Recognition of a PEP-CTERM protein by a minibinder

A loop leucine, next in sequence to a tyrosine, lay at the middle of the site examined here on the PEP-CTERM sorting domain-containing protein from the Telluria group. Its partner was a helical minibinder of 63 residues. Nothing was measured in the laboratory: all structures and outcomes were computed predictions.

Target sequence: MKNLKKTALASGLTLALLGGITPASQATVLTINFSLNGAFSGGVPSAPADPTAVFATAVFDDGGGTGSVTLTMSVLSNLLVGAYVNDWYFNLDPSITNQVNAPTFTHDASTTAASSITVFKNPNGFPNCCKADGTGGDYDINFEFPTANPGQLARNATSKYTLTGAGLTANSFNYLSVPQNADGGSYISAIHVQGYNDSVWIAGNGSTGGGGGGGGGGGSGGEVPEPGSLLLVGLGLLSLGLGRKLRLGSKTE

Starting binder: SELDEVMKKAGLKSPIYRANLAHILANAYAEGKDVDEVLKANLRGHPAYPKIREFLRERGIVD

Predicted structure:
Amino acid sequence: MKNLKKTALASGLTLALLGGITPASQATVLTINFSLNGAFSGGVPSAPADPTAVFATAVFDDGGGTGSVTLTMSVLSNLLVGAYVNDWYFNLDPSITNQVNAPTFTHDASTTAASSITVFKNPNGFPNCCKADGTGGDYDINFEFPTANPGQLARNATSKYTLTGAGLTANSFNYLSVPQNADGGSYISAIHVQGYNDSVWIAGNGSTGGGGGGGGGGGSGGEVPEPGSLLLVGLGLLSLGLGRKLRLGSKTE
Amino acid sequence: SELDEVMKKAGLKSPIYRANLAHILANAYAEGKDVDEVLKANLRGHPAYPKIREFLRERGIVD
Repeated sequence: MKNLKKTALASGLTLALLGGITPASQATVLTINFSLNGAFSGGVPSAPADPTAVFATAVFDDGGGTGSVTLTMSVLSNLLVGAYVNDWYFNLDPSITNQVNAPTFTHDASTTAASSITVFKNPNGFPNCCKADGTGGDYDINFEFPTANPGQLARNATSKYTLTGAGLTANSFNYLSVPQNADGGSYISAIHVQGYNDSVWIAGNGSTGGGGGGGGGGGSGGEVPEPGSLLLVGLGLLSLGLGRKLRLGSKTE
Repeated sequence: SELDEVMKKAGLKSPIYRANLAHILANAYAEGKDVDEVLKANLRGHPAYPKIREFLRERGIVD
């Protein structure tokens, strides 16, 4: 029994990936959403008023290849006027070591520039560049943005970079921070928001999908998947097995 | 979910931590990667590893 149909039989596959599964030439897109309910240290700003509303995103897109990944960091219009992102932390696949092919960064000059970019890894024993306040863990990459006007990464601003390094894909950044102790948190990305009478560190929530996908804005409603729109979003926020395998619909069916 | 409860009982106290880890493991599984290696890489020696690995092994996700 060795015909192609067996492959098709693996079946739910096709459907499974509303989240976009596909052979080699499709981009992998990692989307990381930030909402105020992700806060882990500090005091949140007064907007957005809905703590589940996404107000910032980071999107890694590898274009279906390796070695080059675009990163788009965006702050949406619903963040409090005057607030801005000062630091944006990410992680890197731990197999990228000091013998290192640390990424290089090329700014898209039409977008907001970081004032500095720090990349990992202390070859002598500390694996990270950066610690988030409180229990947010140790990270590998910091994009630091201006705290003075002009040039802040504030509402409606975007910062875009091309990251270059051997073997890089969007999933090279799909890794957790190192927790600072057993009770500490560990997150795929964190941002520091300032510009009001407090400041806050916020963890992001990640999802992956096939190329061409826009994230689902808003975050309302469950991530999805039902018959009919089964294909919707195979990105279970949920537990293994079902959601990923197939997602019966991300939210199950 | 059952995985979330196992992660919580294993000592991962932040719900966002658990959600991020679950997402990473599910993505690895869907891509045919070695889920145990991805789990180790993301827990980096955290004491929660044995309980989470055993849960996954019972379900045939890891060996």

That leucine, target Leu176, met Tyr17, Asn20, Leu21 and Ile24 from the binder's second helix and Asn42 from its third. To one side, binder Ser14 and Ile16 lay against target Tyr187. To the other, binder His23, Asn27 and Glu31 hydrogen-bonded to a polar patch including target Asn171, Asn174 and Thr208. Each mutant was made from, and compared with, the best design so far, called the template.

1. The mutant carrying S14L and N20Q ranked far lower than the starting design, which remained the template. Binder Ser14, in a loop, had hydrogen-bonded to target Tyr187, and binder Asn20 to the backbone of target Gly204. Leucine lacks a hydroxyl and glutamine holds its amide farther out, so either bond may have suffered, but the mutant could not be placed reliably on the target.

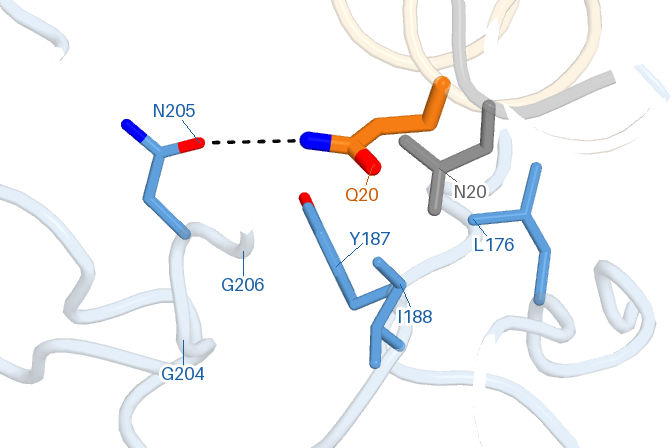
N20Q near target Leu176, Ile188 and Gly204, with the old side chain gray, the new one orange and target residues blue. Dashes in these pictures mark polar contacts in a single prediction; the text goes by what most predictions agree on, which may be fewer bonds.

2. Y17E ranked higher and became the template. The binder's tyrosine had rested against target Leu176, Gly185 and Ser186. Glutamate gave up Leu176, reached Tyr187 and hydrogen-bonded to the Ser186 backbone, suggesting that this target loop suited a polar partner better than a ring. The binder shifted, bringing its Ala41 against target Pro94, while its Arg44 and His46 lost hydrogen bonds to the target backbone.

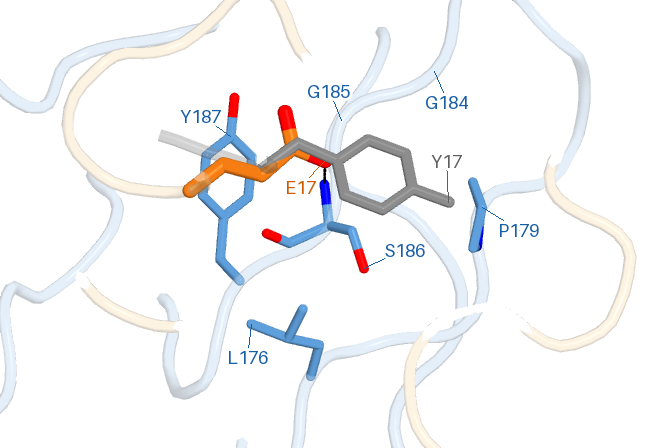
Y17E beside target Leu176, Gly185, Ser186 and Tyr187.

3. N42F was computed to be strongly unfavorable. In the third helix, binder Asn42 had lain against target Tyr175 and Leu176 and hydrogen-bonded to the Leu176 backbone. No dependable complex emerged with phenylalanine. Although the neighboring side chains were hydrophobic, the ring could not replace that bond and may have been too large.

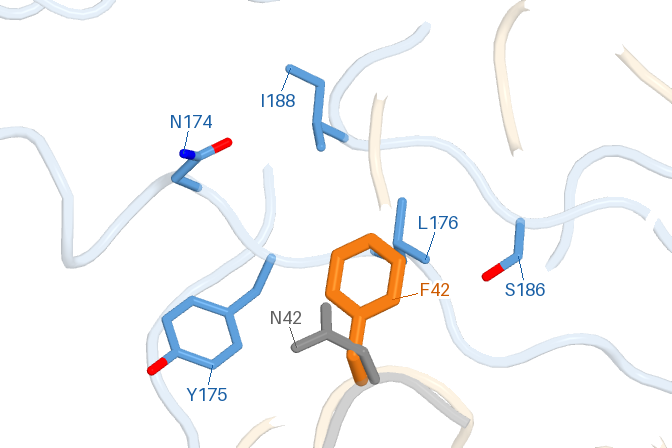
N42F laid onto the earlier design's pose, with target Tyr175 and Leu176.

4. Together, S1Y and S14F ranked lower. Binder position 1 had no lasting contact in either form. Phe14 kept the serine's contact with target Tyr187 and added Gly184 and Gly185, but the binder moved and its Ala26 left Leu231 in the target's C-terminal tail. Bulk at position 14 was a plausible cause, though the mutations were not separated.

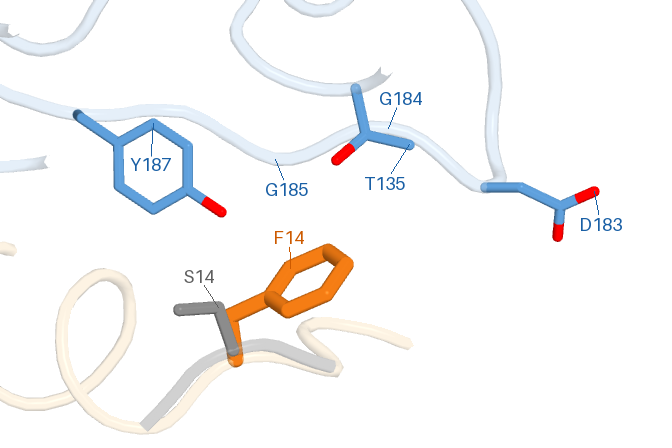
S14F with target Gly184, Gly185 and Tyr187.

5. The pair A19Q and N20Y ranked far lower. In the second helix, binder Ala19 had only grazed target Asn205, whereas binder Asn20 had touched target Ile188 and bonded to the backbone at Gly204 and Gly206. A tyrosine would be unlikely to reproduce that compact arrangement. The mutant's placement was too uncertain to confirm this or to exclude an effect of Gln19.

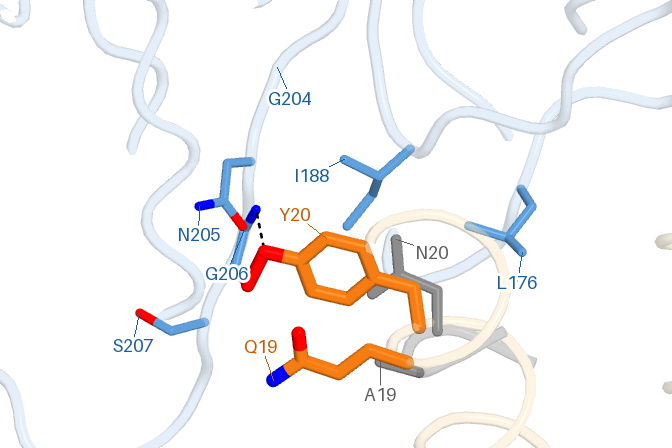
N20Y and A19Q near target Ile188, Gly204, Asn205 and Gly206.

6. I16F was computed to be unfavorable. Binder Ile16 had sat against target Tyr187, Ala203 and Asn205. Phenylalanine kept these and also reached Asn37, Gly38, Gly204 and Val224, yet the binder shifted and its Ala26 lost target Leu231. The larger ring may have gained its contacts at the expense of the fit elsewhere.

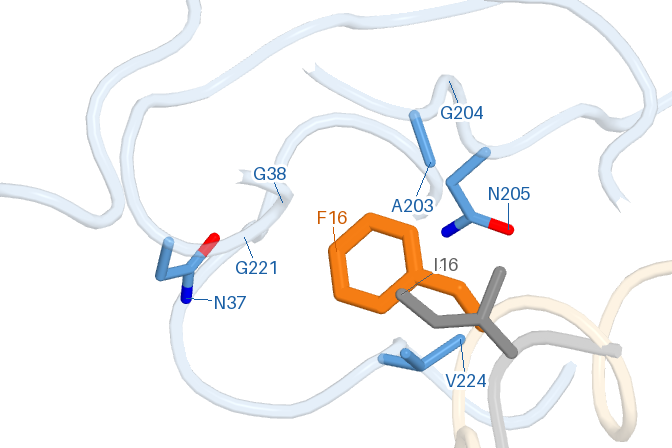
I16F among target Asn37, Gly38, Ala203 and Asn205.

7. With A41P, the design ranked lower. Binder Ala41 had touched target Pro94 and Tyr175; proline retained only Pro94, and the contact between binder Ala26 and target Leu231 disappeared as the pose changed. Lacking a backbone NH, proline may have distorted the third helix just beside binder Asn42.

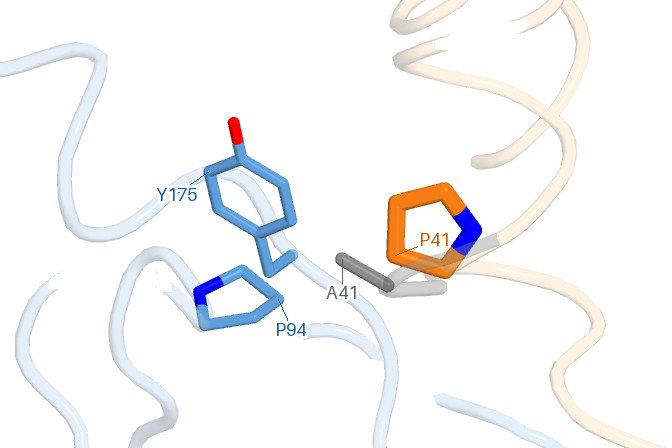
A41P opposite target Pro94 and Tyr175.

8. Combining I16P with A22I was computed to be highly unfavorable. Binder Ala22 had made no persistent contact, while Ile16 had covered target Tyr187, Ala203 and Asn205. The prediction gave no trustworthy bound arrangement. Proline might have spoiled that packing, or a branched residue at 22 might have disturbed the second helix.

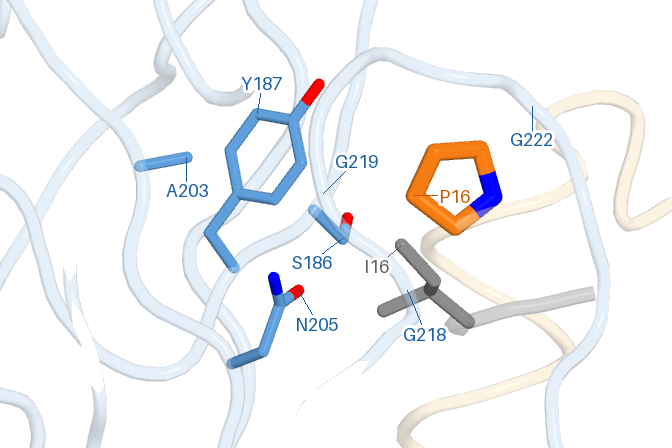
I16P near target Tyr187, Ala203 and Asn205.

9. I24W ranked far below the template. Binder Ile24 had nestled against target Asn174, Tyr175 and Leu176 in the center of the site. With tryptophan, the binder's position could not be predicted with confidence, probably because the indole needed more room than this closely packed spot allowed.

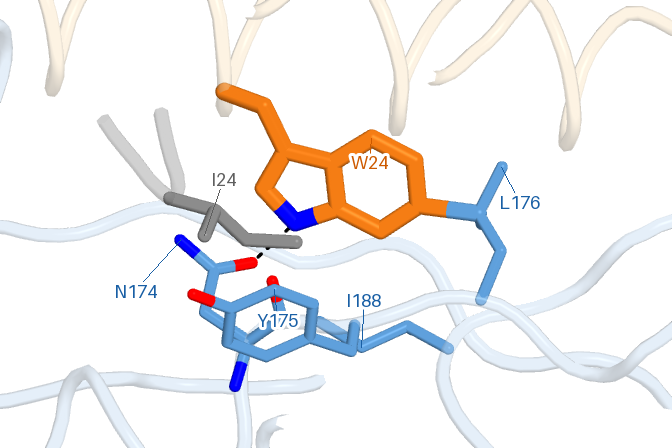
I24W with target Asn174, Tyr175, Leu176 and Ile188.

10. A30Y left the ranking essentially unchanged and was not kept. Binder Ala30, in the second helix, had no regular partner, whereas tyrosine hydrogen-bonded to the backbone of Gly234 in the target's tail. The accompanying shift cost binder Asn27 its bond to target Asn171, so gain and loss may have cancelled.

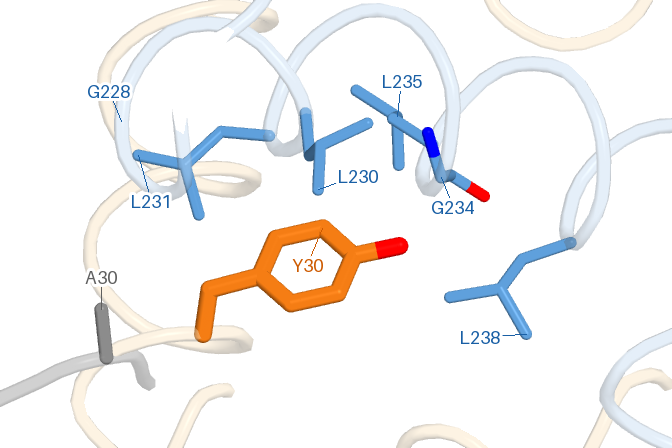
A30Y near target Leu231, Gly234 and Leu235.

11. The double mutation I16V and H23M was computed to be unfavorable. The shorter Val16 retained target Asn205 but lost Tyr187 and Ala203. Met23 settled against target Gly206 and Ser207, which histidine had merely brushed. Binder Ala26 also left target Leu231, and binder Asn27 lost its bond to target Asn171. The losses apparently outweighed the new packing, though neither mutation could be blamed alone.

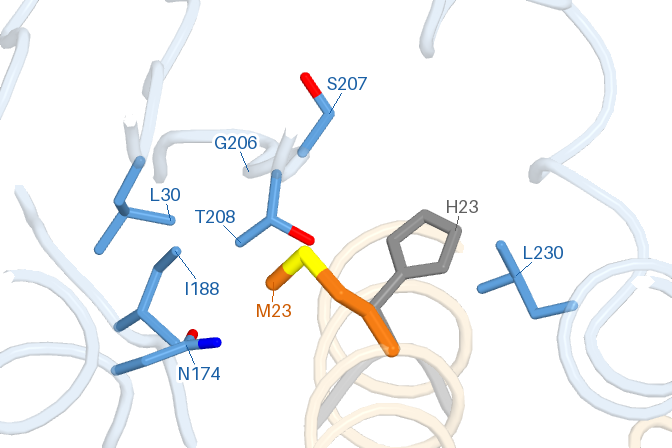
H23M beside target Gly206, Ser207 and Thr208.

12. N20D with E58A ranked about level with the template, which was retained. Like asparagine, Asp20 touched target Ile188 and bonded to the Gly206 backbone, but it exchanged the Gly204 bond for one to Asn205. Binder position 58, in the fourth helix, stayed outside the interface. Preserving asparagine's size and a hydrogen-bond acceptor may explain the tolerance.

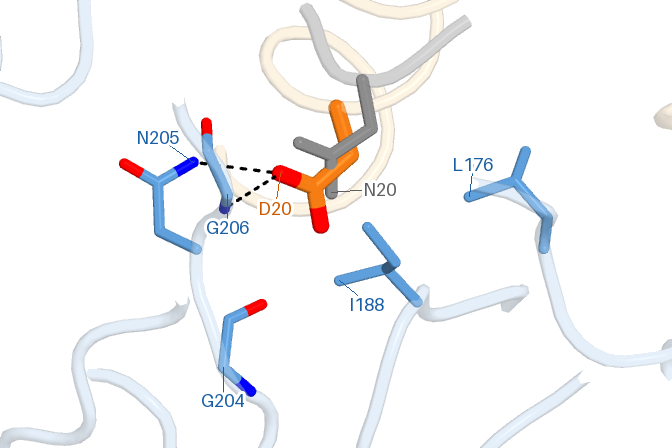
N20D with target Ile188, Gly204, Asn205 and Gly206.

13. The mutant carrying H23N and F55Y ranked far higher, and both mutations entered the template. Where binder His23 had only skimmed target Gly206 and Ser207, asparagine hydrogen-bonded to Thr208. The pose shifted, with binder Ala26 meeting target Leu230 and binder Asn27 losing its bond to target Asn171. A small amide paired with the threonine offered a likely explanation. However, position 55 in the fourth helix, though without a lasting target contact before or after, could have contributed through the binder's fold.

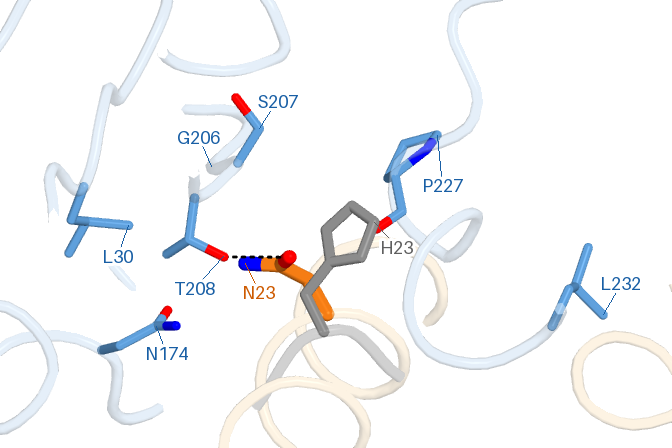
H23N beside target Asn174, Gly206, Ser207 and Thr208.

14. S14P was computed to be favorable and was carried forward. Proline lay against target Tyr187, as serine had. The binder moved, and its Ala26, Tyr29 and Ala41 parted from target Leu230, Leu238 and Pro94, respectively. The contacts did not account for the gain; proline may have stiffened the loop leading into the second helix.

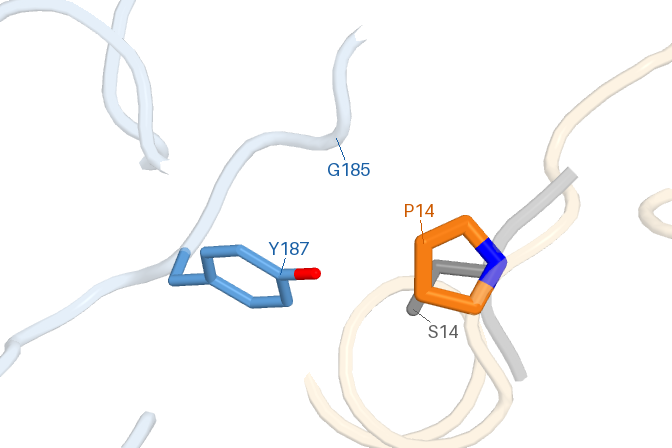
S14P next to target Gly185 and Tyr187.

15. Y29I made no appreciable difference, and the template stood. Binder Tyr29, in the second helix, no longer had a stable partner, whereas isoleucine reached Leu235 in the target's tail. Binder Asn27 gained packing against target Asn171, but binder Ile16 lost target Ala203. Added hydrophobic contact with the tail thus brought no net predicted benefit.

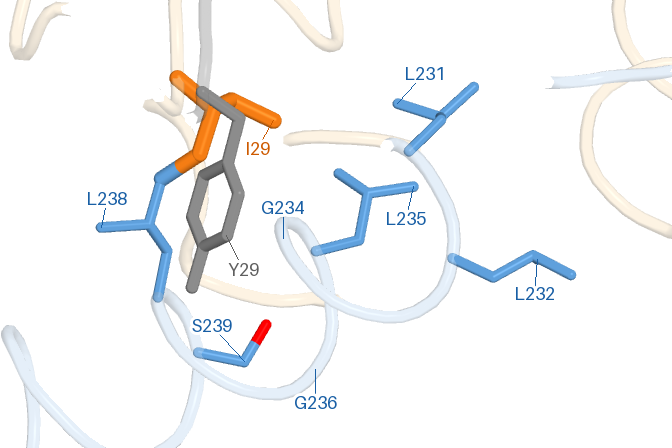
Y29I near target Leu231, Leu235 and Leu238.

16. E31Q was computed to be roughly neutral and was not adopted. Binder Glu31, in the second helix, had hydrogen-bonded to target Asn171; glutamine made only glancing contact with Asn171 and Thr28. Binder Ala41 regained target Pro94 and Tyr175, perhaps offsetting the lost bond.

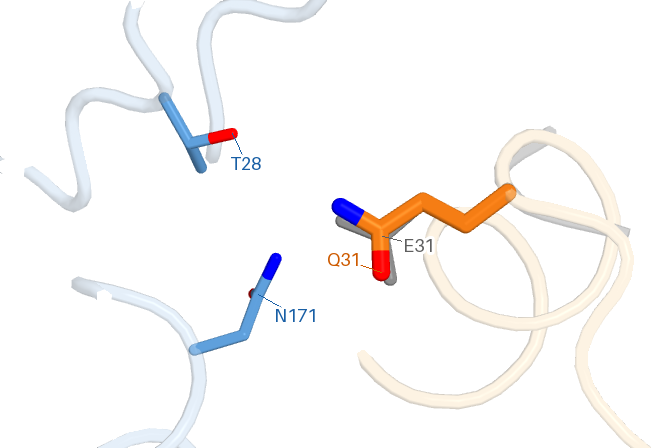
E31Q with target Thr28 and Asn171.

17. The N27D mutant ranked alongside the template without replacing it. Binder Asn27, by now bonded to target Asn171 again as well as Thr208, gave way to an aspartate that did the same. A shift added contacts from binder Pro14, Ala41 and Arg44 to target Gly185, Tyr175 and Pro94, respectively. Shape and hydrogen bonding seemed to matter more here than charge.

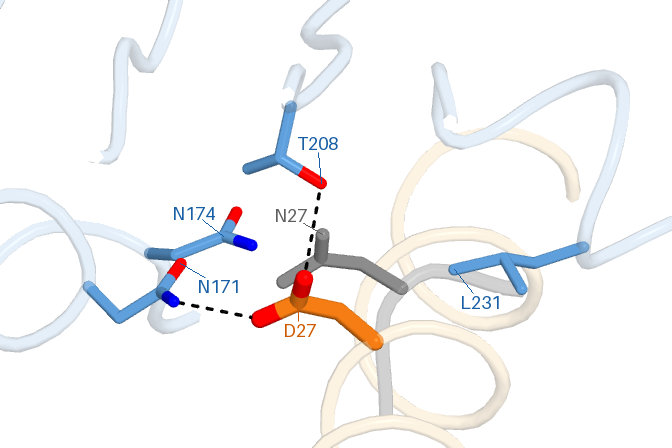
N27D near target Asn171, Asn174 and Thr208.

18. G60Y had no clear effect on the ranking and was left out. Neither glycine nor tyrosine at this loop position near the binder's C-terminus held a contact with the target. The pose changed and binder Tyr29 met target Leu237, another tail contact without evident benefit.

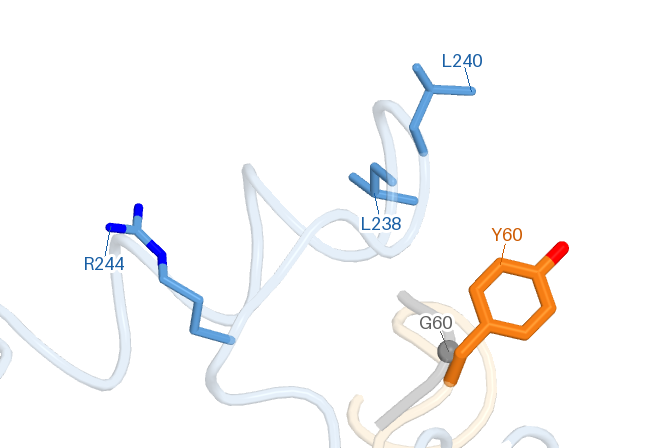
G60Y with target Leu238, Leu240 and Arg244.

The best design overall was mutant 14, which carried S14P, Y17E, H23N and F55Y. It ranked far higher than the starting binder, and its interface was predicted with confidence.

Final binder: SELDEVMKKAGLKPPIERANLANILANAYAEGKDVDEVLKANLRGHPAYPKIREYLRERGIVD

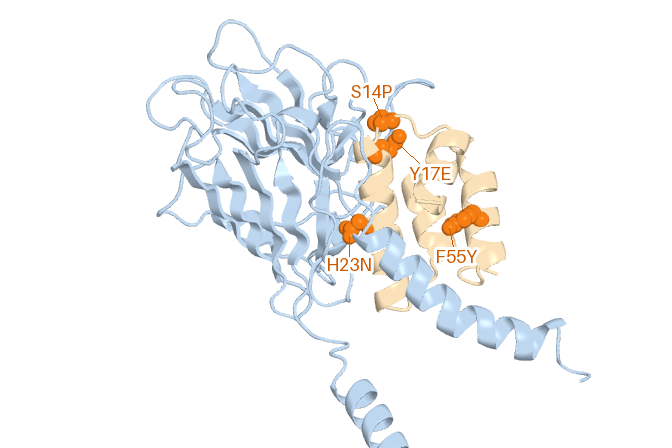
The whole final complex, with the target pale blue, the binder pale orange and the side chains that differ from the start as orange spheres.

The predictions favored a closely fitted hydrophobic center bordered by hydrogen bonds. Binder Leu21 and Ile24 covered target Leu176, while binder Ile16 met target Tyr187 and Ala203, and isoleucine outranked the aromatic replacement tried at both 16 and 24. Short polar side chains engaged the target's backbone: binder Asn42 at Leu176, and binder Asn20 at Gly204 and Gly206. On one flank, the models preferred binder Glu17 against target Ser186 and binder Pro14 against target Tyr187, beside a salt bridge from binder Lys13, which was never varied, to target Asp183. On the other, binder position 27 accepted asparagine or aspartate for bonding to target Asn171 and Thr208. Binder Asn23 and Tyr55 were favored as a pair, although neither was among the final design's steady contacts.

The predictions argued against aromatic bulk at binder positions 16, 24 and 42, and against proline at 41. Less certainly, because the mutations came in pairs, they disfavored leucine or phenylalanine at 14, valine or proline at 16, and side chains longer than asparagine or aspartate at 20. New side chains reaching the target's tail offered no computed advantage. What the models favored was medium-sized aliphatic packing around target Leu176 and Tyr187, with polar groups placed to meet the adjoining loop backbone.